Nanobody substitutions against a thioredoxin-like protein

The target is a thioredoxin-like fold domain-containing protein from Bacillota.

Target sequence: MTELLYFRLNNCPYCRQAEKYLEELTEENPGYKSISIRYIDEDRQTELANSFDYWYVPCFFLRDKKLHEGAASKRDIKAVLDAADREISKTTAPSAR

Starting nanobody binder, numbered sequentially along its chain: QVQLVETGGGLVQPGGSLRLSCTASGFTINDYIMNWVRQAPGKGLEWLSGIPRRGNRTSYADSVKGRFTISRDNAKNTLYLQMNSLQPDDTAVYFCAREGYAGERGNVDGMDYWGQGTQVTVSS

In silico complex, binder last:
Amino acid sequence: MTELLYFRLNNCPYCRQAEKYLEELTEENPGYKSISIRYIDEDRQTELANSFDYWYVPCFFLRDKKLHEGAASKRDIKAVLDAADREISKTTAPSAR
Amino acid sequence: QVQLVETGGGLVQPGGSLRLSCTASGFTINDYIMNWVRQAPGKGLEWLSGIPRRGNRTSYADSVKGRFTISRDNAKNTLYLQMNSLQPDDTAVYFCAREGYAGERGNVDGMDYWGQGTQVTVSS
Repeated sequence: MTELLYFRLNNCPYCRQAEKYLEELTEENPGYKSISIRYIDEDRQTELANSFDYWYVPCFFLRDKKLHEGAASKRDIKAVLDAADREISKTTAPSAR
Repeated sequence: QVQLVETGGGLVQPGGSLRLSCTASGFTINDYIMNWVRQAPGKGLEWLSGIPRRGNRTSYADSVKGRFTISRDNAKNTLYLQMNSLQPDDTAVYFCAREGYAGERGNVDGMDYWGQGTQVTVSS
């Protein structure tokens, strides 16, 4: 299953802001809840974080593709979710849903 | 209090080398993206190089790529800039700078603390 990777730091106010936008957007459109998001704490999962090319958090990847790096507006976060939703739809056969 | 102190500047002949050091106090550099920036006489600030928190995937301005090498020694809380093949155009005050969370590679506006700078002069 394709996962949206989200690299973050606890002490980063822009990560807290991005997480607030994720919550707001998911409440506004519950369809986003089907996106599997893997939260990766750079300080705890350092070796995993080292394998990805980024400097700034919040940072989102879908597989090896960087979707966003750095401070994010609500529009930026929506674009990340929309991109992830399109890719998940391609890998999951449409059903009676 | 946060402090950054640059050392290692001086007078060098064209083609020469210098190694700059920047020692931090009041914080650990481990947690921050660190940068070198210079200001030539009568010019604006020029970003030279940055090194991410994890020390990998460093970045360089085209003007210094291949000649300058940024590195960090977390045990000594110190940032370095090895400068080789120096030319008169490299004459400037060199600053190290700490980058906050709101940043973009090569953009000095994201840097929240700066050292006082060290003079590098390249002249015959």

All structures and binding outcomes here are computed predictions, not measurements.

1. Binder Gly50 grazes target Trp55, while binder Arg53 rests against target Leu9, forms a salt bridge with Glu42 and hydrogen-bonds to the Trp55 backbone. Would a design with tyrosine in place of both improve on the starting binder? Result: No, a large predicted setback, so the starting binder remains the current lead. No reliable binding arrangement emerges. Lost charge pairing or added bulk could be responsible.

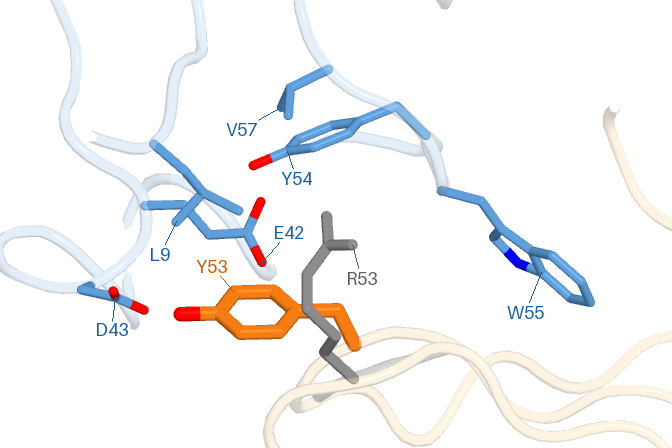
Tyrosine in place of binder Arg53, overlaid on the earlier pose, with the old side chain gray, the new one orange and target residues, including Leu9, Glu42 and Trp55, blue. These views use one predicted model apiece and draw its polar contacts as dashes; some don't hold up in repeat predictions, and the text doesn't count them.

2. Binder Arg54 pairs with target Glu42, touches Ala49 and hydrogen-bonds to Asn50. Isoleucine in place of Arg54, with leucine in place of binder Gly50 near target Trp55: keep or toss? Result: Toss; predicted binding worsens greatly. The complex is too uncertain to interpret, though isoleucine cannot supply arginine's polar bonds.

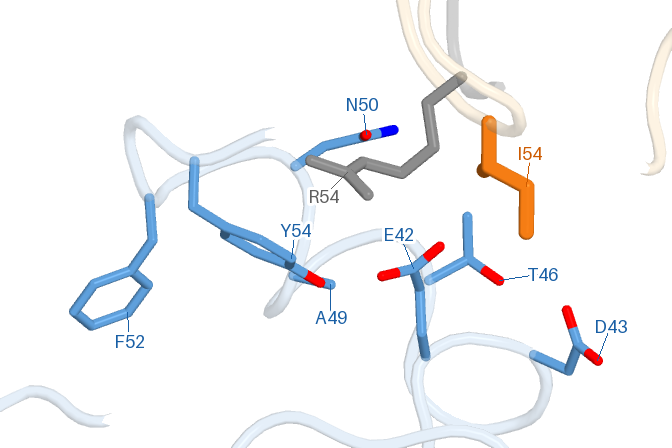
Isoleucine in place of binder Arg54, with target Glu42, Ala49 and Asn50.

3. Binder Ile33, in the CDR1 loop, lies against target Trp55 and Tyr56. In which direction does tyrosine in place of Ile33 push binding, together with histidine in place of binder Arg53, a partner of target Glu42? Result: Steeply downward, in the prediction. The binder finds no convincing placement. Histidine, short and mostly uncharged, probably cannot maintain the salt bridge, and tyrosine may crowd the target's rings.

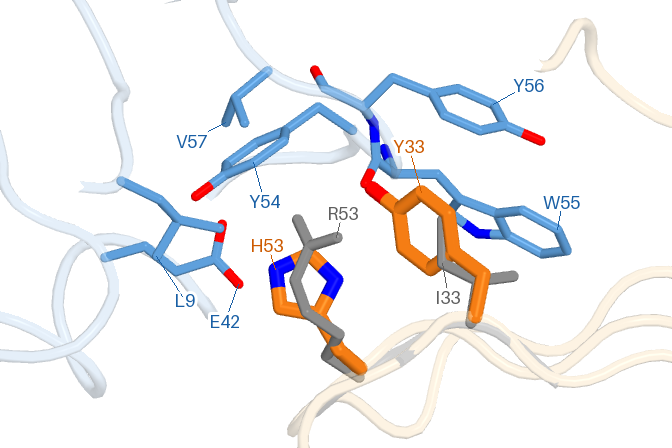
Histidine and tyrosine in place of binder Arg53 and Ile33, overlaid on the earlier pose, with target Glu42, Trp55 and Tyr56.

4. Binder Ile33 touches target Trp55 and Tyr56, and binder Arg54 bonds to target Glu42 and Asn50. Tyrosine in place of both binder residues would impair recognition: true? Result: True, recognition is predicted to suffer severely. With no dependable structure, crowding at the first site and lost charge at the second both remain possible causes.

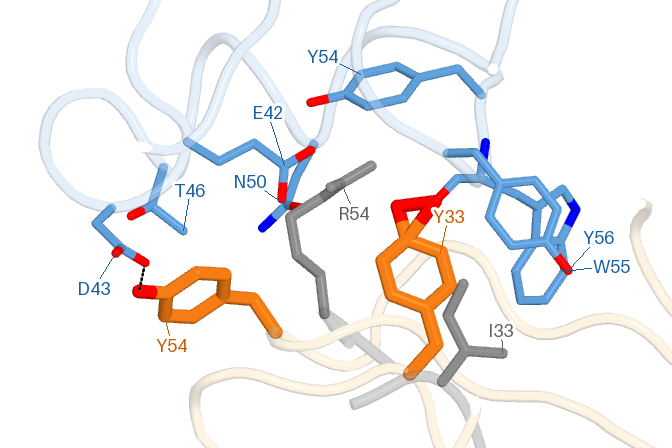
Tyrosines in place of binder Arg54 and Ile33, with target Glu42, Asn50, Trp55 and Tyr56.

5. Binder Tyr101, in CDR3, covers target Asn11, Cys12, Pro13 and Tyr14, where a loop enters a helix. What is the verdict on arginine in place of Tyr101? Result: Unfavourable, with much weaker predicted binding. The arginine only brushes target Tyr14 and Tyr56. Binder Arg53 gains a salt bridge to target Asp43, but hydrogen bonds to target Trp55 and Tyr56 disappear. This patch seems to suit a broad ring better than a flexible, charged chain.

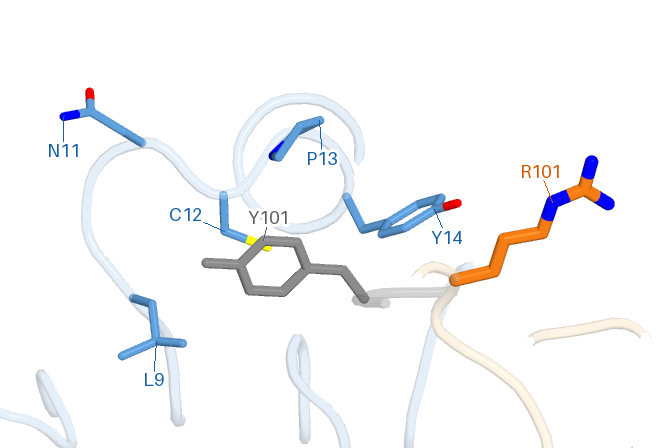
Arginine in place of binder Tyr101, with target Asn11, Cys12, Pro13 and Tyr14.

6. Binder Arg53, in CDR2, links target Leu9, Glu42 and the Trp55 backbone. Is tyrosine in place of Arg53, alone, affinity-enhancing, affinity-reducing or affinity-neutral? Result: Strongly affinity-reducing, as modelled. The ring touches target Leu9, Glu42, Tyr56 and Val57 but makes neither the salt bridge nor the hydrogen bond. Binder Arg57 also takes over from Arg54 in pairing with target Glu42. Broader packing apparently cannot make up for the polar bonds of Arg53.

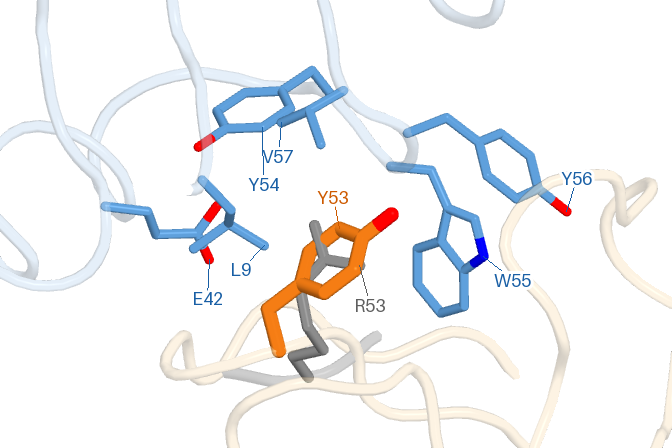
Tyrosine in place of binder Arg53, with target Leu9, Glu42, Tyr56 and Val57.

7. Binder Gly50 scarcely reaches target Trp55, and binder Ala102 sits against target Tyr14. Would tryptophan in place of Gly50 and glutamine in place of Ala102 improve the current lead? Result: No, a major computed setback. No trustworthy complex forms. Tyrosine, leucine and tryptophan at binder position 50 all accompany this outcome, suggesting little room there, although none is tested alone.

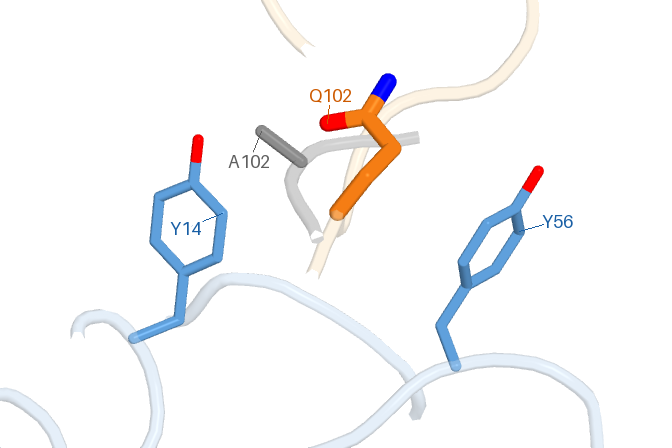
Glutamine in place of binder Ala102, with target Tyr14 and Tyr56.

8. Binder Arg53 and Arg54 both pair with target Glu42. Isoleucine in place of Arg53 and glutamate in place of Arg54: keep or toss? Result: Toss; expected binding falls sharply. The binder's position is unresolved. Removing both positive charges and adding a negative one near target Glu42 and Asp43 plausibly turns attraction into repulsion.

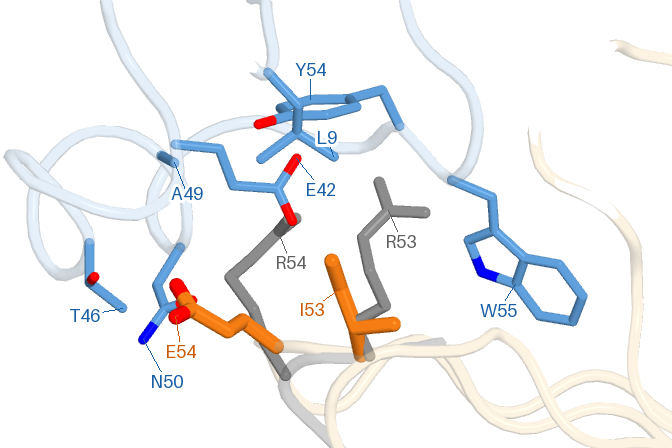
Isoleucine and glutamate in place of binder Arg53 and Arg54, overlaid on the earlier pose, with target Leu9, Glu42 and Asn50.

9. Binder Asn56 hydrogen-bonds to the backbone of target Asn50, and binder Ala102 contacts target Tyr14. Which way do valine in place of Asn56 and glycine in place of Ala102 push binding? Result: Downward, by prediction. Valine touches target Asn50 without the hydrogen bond, while glycine merely skims target Tyr14, Val57 and Ala71. Valine's branched side chain may suit this loop poorly, but the substitutions' effects cannot be separated.

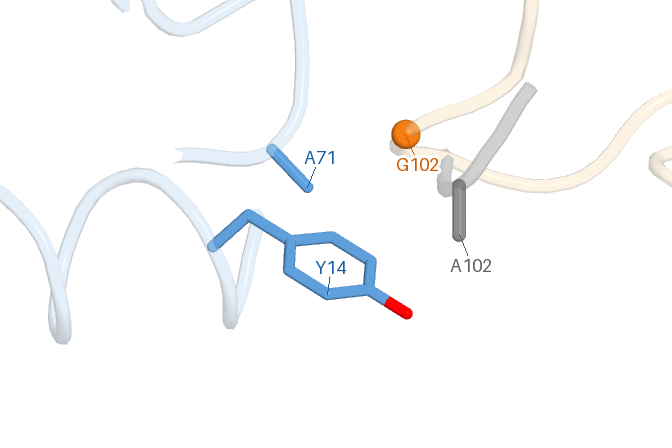
Glycine in place of binder Ala102, with target Tyr14 and Ala71.

10. Binder Arg54 bonds to target Glu42 and Asn50, and binder Ala102 meets target Tyr14. What is the verdict on phenylalanine in place of Arg54 and tyrosine in place of Ala102? Result: Unfavourable, with weaker modelled binding. Phenylalanine keeps the old neighbours and adds target Tyr54, while tyrosine spans target Pro13 and Tyr14. Despite new salt bridges elsewhere, losing the polar bonds of Arg54 may outweigh the extra packing.

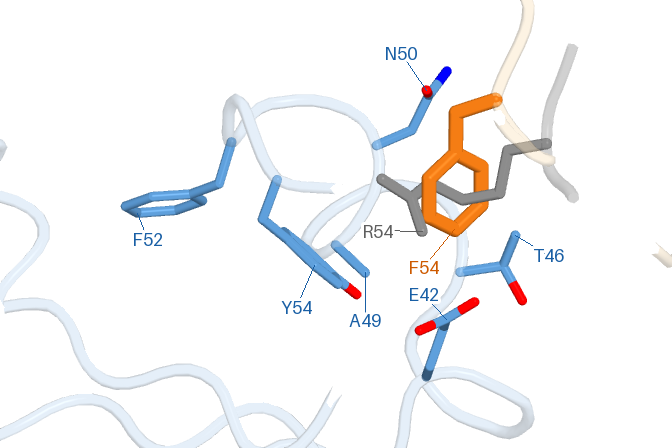
Phenylalanine in place of binder Arg54, with target Glu42, Ala49, Asn50 and Tyr54.

11. Binder Gly55, in CDR2, has no lasting contact with the target. Is serine in place of Gly55 affinity-enhancing, affinity-reducing or affinity-neutral? Result: Affinity-enhancing in the prediction, and this design becomes the current lead. Serine settles against target Asn50. Binder Arg54 now touches target Thr46 and uses its backbone to hydrogen-bond to Asn50, while binder Asn56 loses its bond to that residue. A small side chain may add contact while steadying the loop.

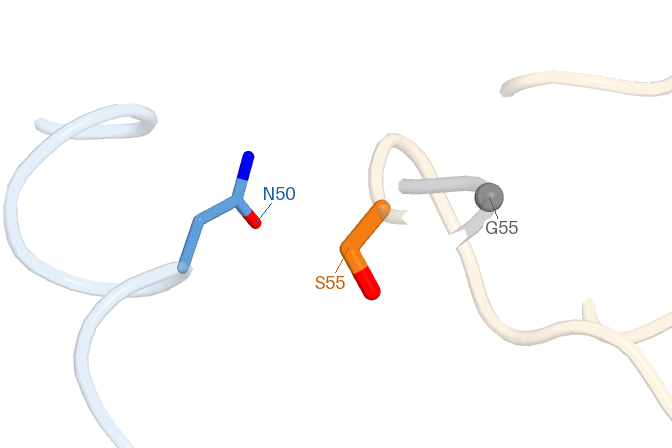
Serine in place of binder Gly55, with target Asn50.

12. In the current lead, binder Arg54 forms salt bridges with target Glu42 and Asp43, besides contacting Thr46 and Asn50. Would tryptophan in place of Arg54 be an improvement? Result: No, a predicted setback. Tryptophan lies against target Glu42 and Thr46 and keeps the backbone hydrogen bond to Asn50, but the salt bridges vanish. This lone substitution suggests that the acidic patch favors positive charge over aromatic surface.

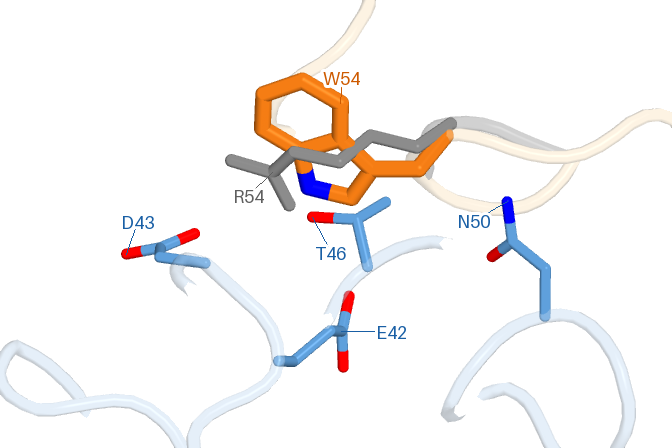
Tryptophan in place of binder Arg54, with target Glu42, Asp43, Thr46 and Asn50.

13. Binder Thr58 and Gly103 only graze target Trp55 and Tyr56, respectively. Asparagine in place of Thr58 and tyrosine in place of Gly103: keep or toss? Result: Toss; computed binding worsens. Asparagine remains marginal and tyrosine reaches target Ala71, but binder Tyr101 loses a contact with target Leu9. The new ring may shift CDR3, though either substitution could be at fault.

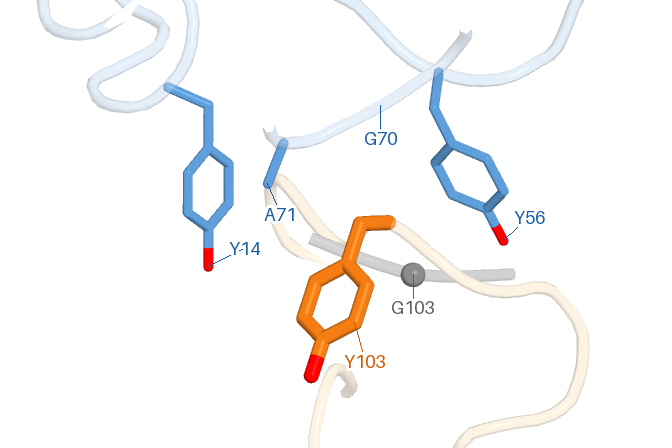
Tyrosine in place of binder Gly103, with target Tyr14, Tyr56 and Ala71.

14. Binder Pro52 leans on target Trp55, and the backbone of binder Glu104 hydrogen-bonds to target Tyr56. Asparagine in place of Pro52 and arginine in place of Glu104 would impair recognition: true? Result: Not true; predicted recognition improves, and both join the current lead. Asparagine keeps the Trp55 contact and hydrogen-bonds to the backbone of target Tyr54, while the new arginine hardly reaches Tyr56. Binder Arg57 trades contacts with target Ser51 and Phe52 for packing against Trp55. The new hydrogen bond may help, although this pair does not isolate it.

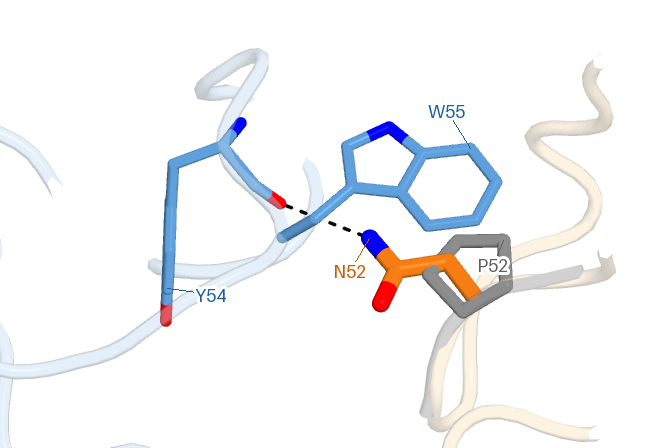
Asparagine in place of binder Pro52, with target Tyr54 and Trp55.

15. Binder Asn56 now lacks a consistent target partner, while binder Ala102 still touches target Tyr14. In which direction does glycine in place of both push binding? Result: Upward, as computed, and both are carried into the current lead. Gly56 makes no lasting contact and Gly102 only brushes Tyr14, while binder Arg53 gains packing against target Glu42. The contacts do not clearly explain the gain. Gly102 also appears in design 9, so its value may depend on the surrounding sequence, or Gly56 may supply the benefit.

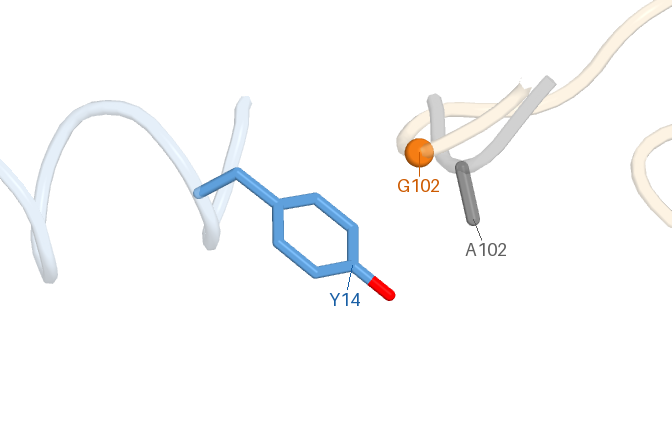
Glycine in place of binder Ala102, with target Tyr14.

16. Binder Arg53 lies against target Leu9 and Glu42 while bonding to Glu42 and the Trp55 backbone, and binder Ser55 touches target Asn50. What is the verdict on lysine in place of Arg53 and isoleucine in place of Ser55? Result: Unfavourable, with far weaker predicted binding. Lysine preserves the polar bonds but loses the packing, isoleucine still meets Asn50, and binder Arg57 no longer rests on target Trp55. Arginine's shape may matter beyond its charge, or isoleucine may strain the loop.

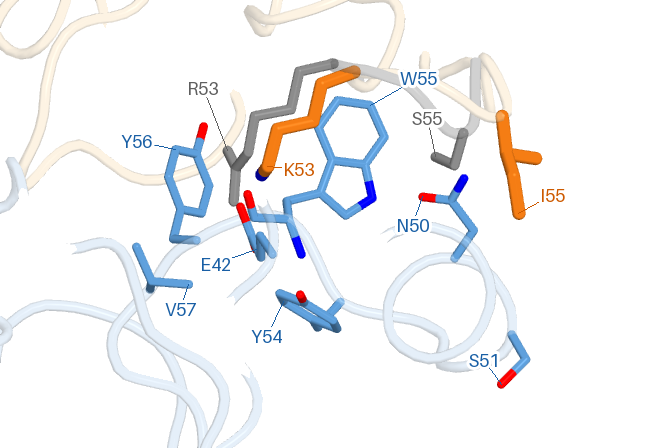
Lysine and isoleucine in place of binder Arg53 and Ser55, with target Glu42, Asn50 and Trp55.

17. Binder Asn52 contacts target Tyr54 and Trp55, and binder Ser55 meets target Asn50. Is tyrosine in place of Asn52, with arginine in place of Ser55, affinity-enhancing, affinity-reducing or affinity-neutral? Result: Strongly affinity-reducing, by prediction. No credible binding arrangement remains. These larger side chains may keep CDR2 from approaching the target closely.

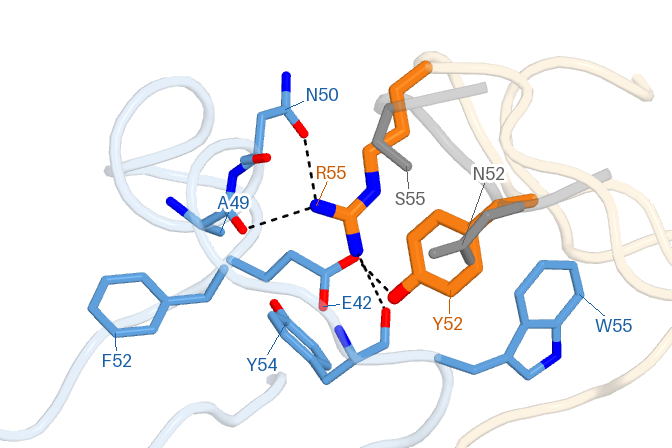
Tyrosine and arginine in place of binder Asn52 and Ser55, with target Asn50, Tyr54 and Trp55.

18. Binder Asn52 hydrogen-bonds to the backbone of target Tyr54 and touches Trp55. Would proline in place of Asn52, restoring the starting residue, improve the current lead? Result: No, a modelled setback. Proline keeps the packing but loses the hydrogen bond. Binder Arg57 regains backbone hydrogen bonds while losing its salt bridge to target Asp53 and its packing against Trp55. This reversal isolates a benefit from asparagine, probably through its hydrogen bond and the positioning of nearby arginines.

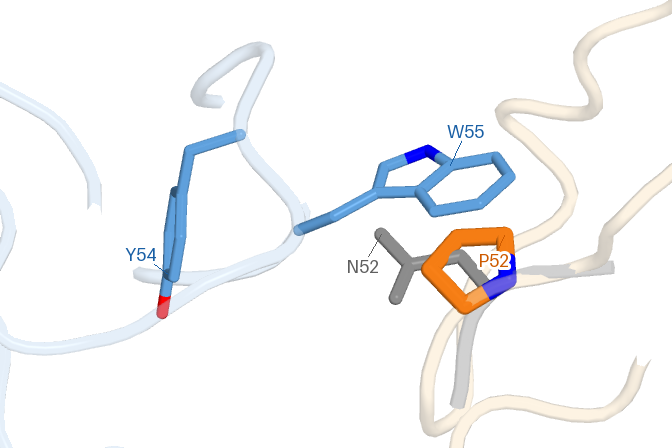
Proline in place of binder Asn52, with target Tyr54 and Trp55.

The best overall is design 15, predicted to bind far better than the start, with a confidently modelled interface. It carries asparagine in place of Pro52, serine in place of Gly55, glycine in place of both Asn56 and Ala102, and arginine in place of Glu104.

Final sequence: QVQLVETGGGLVQPGGSLRLSCTASGFTINDYIMNWVRQAPGKGLEWLSGINRRSGRTSYADSVKGRFTISRDNAKNTLYLQMNSLQPDDTAVYFCAREGYGGRRGNVDGMDYWGQGTQVTVSS

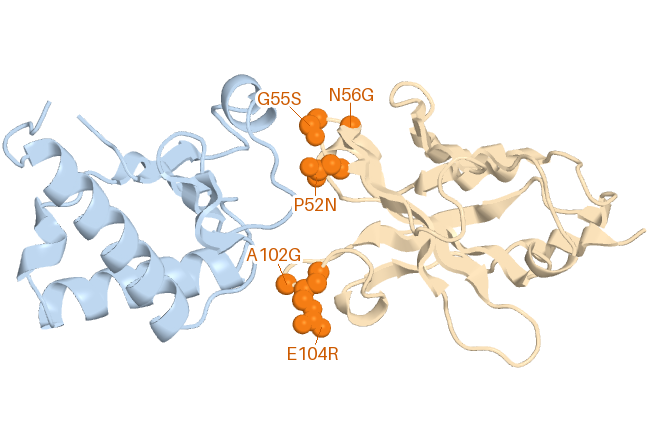
The whole final complex, with the target pale blue, the binder pale orange and side chains that differ from the start as orange spheres.

The predictions favor a positively charged CDR2 facing the target's acidic loops: arginines at binder positions 53 and 54 for the patch around target Glu42 and Asp43, with binder Arg57 meeting target Asp53. Small polar residues fit alongside them, asparagine at binder position 52 for the backbone of target Tyr54 and serine at 55 for target Asn50. Binder Ile33, Ser59, Glu99 and Arg105 surround target Trp55 and Tyr56, although none is tested individually. Tyrosine at binder position 101 supplies a ring to cover target Asn11 through Tyr14. Binder Gly56, Gly102 and Arg104 are supported only in combination with other substitutions.

The predictions argue against trading binder Arg53 or Arg54 for an aromatic ring, or Tyr101 for arginine. Less certainly, since the evidence comes from paired substitutions, they discourage bulky side chains at binder positions 33, 50, 52, 55, 102 and 103.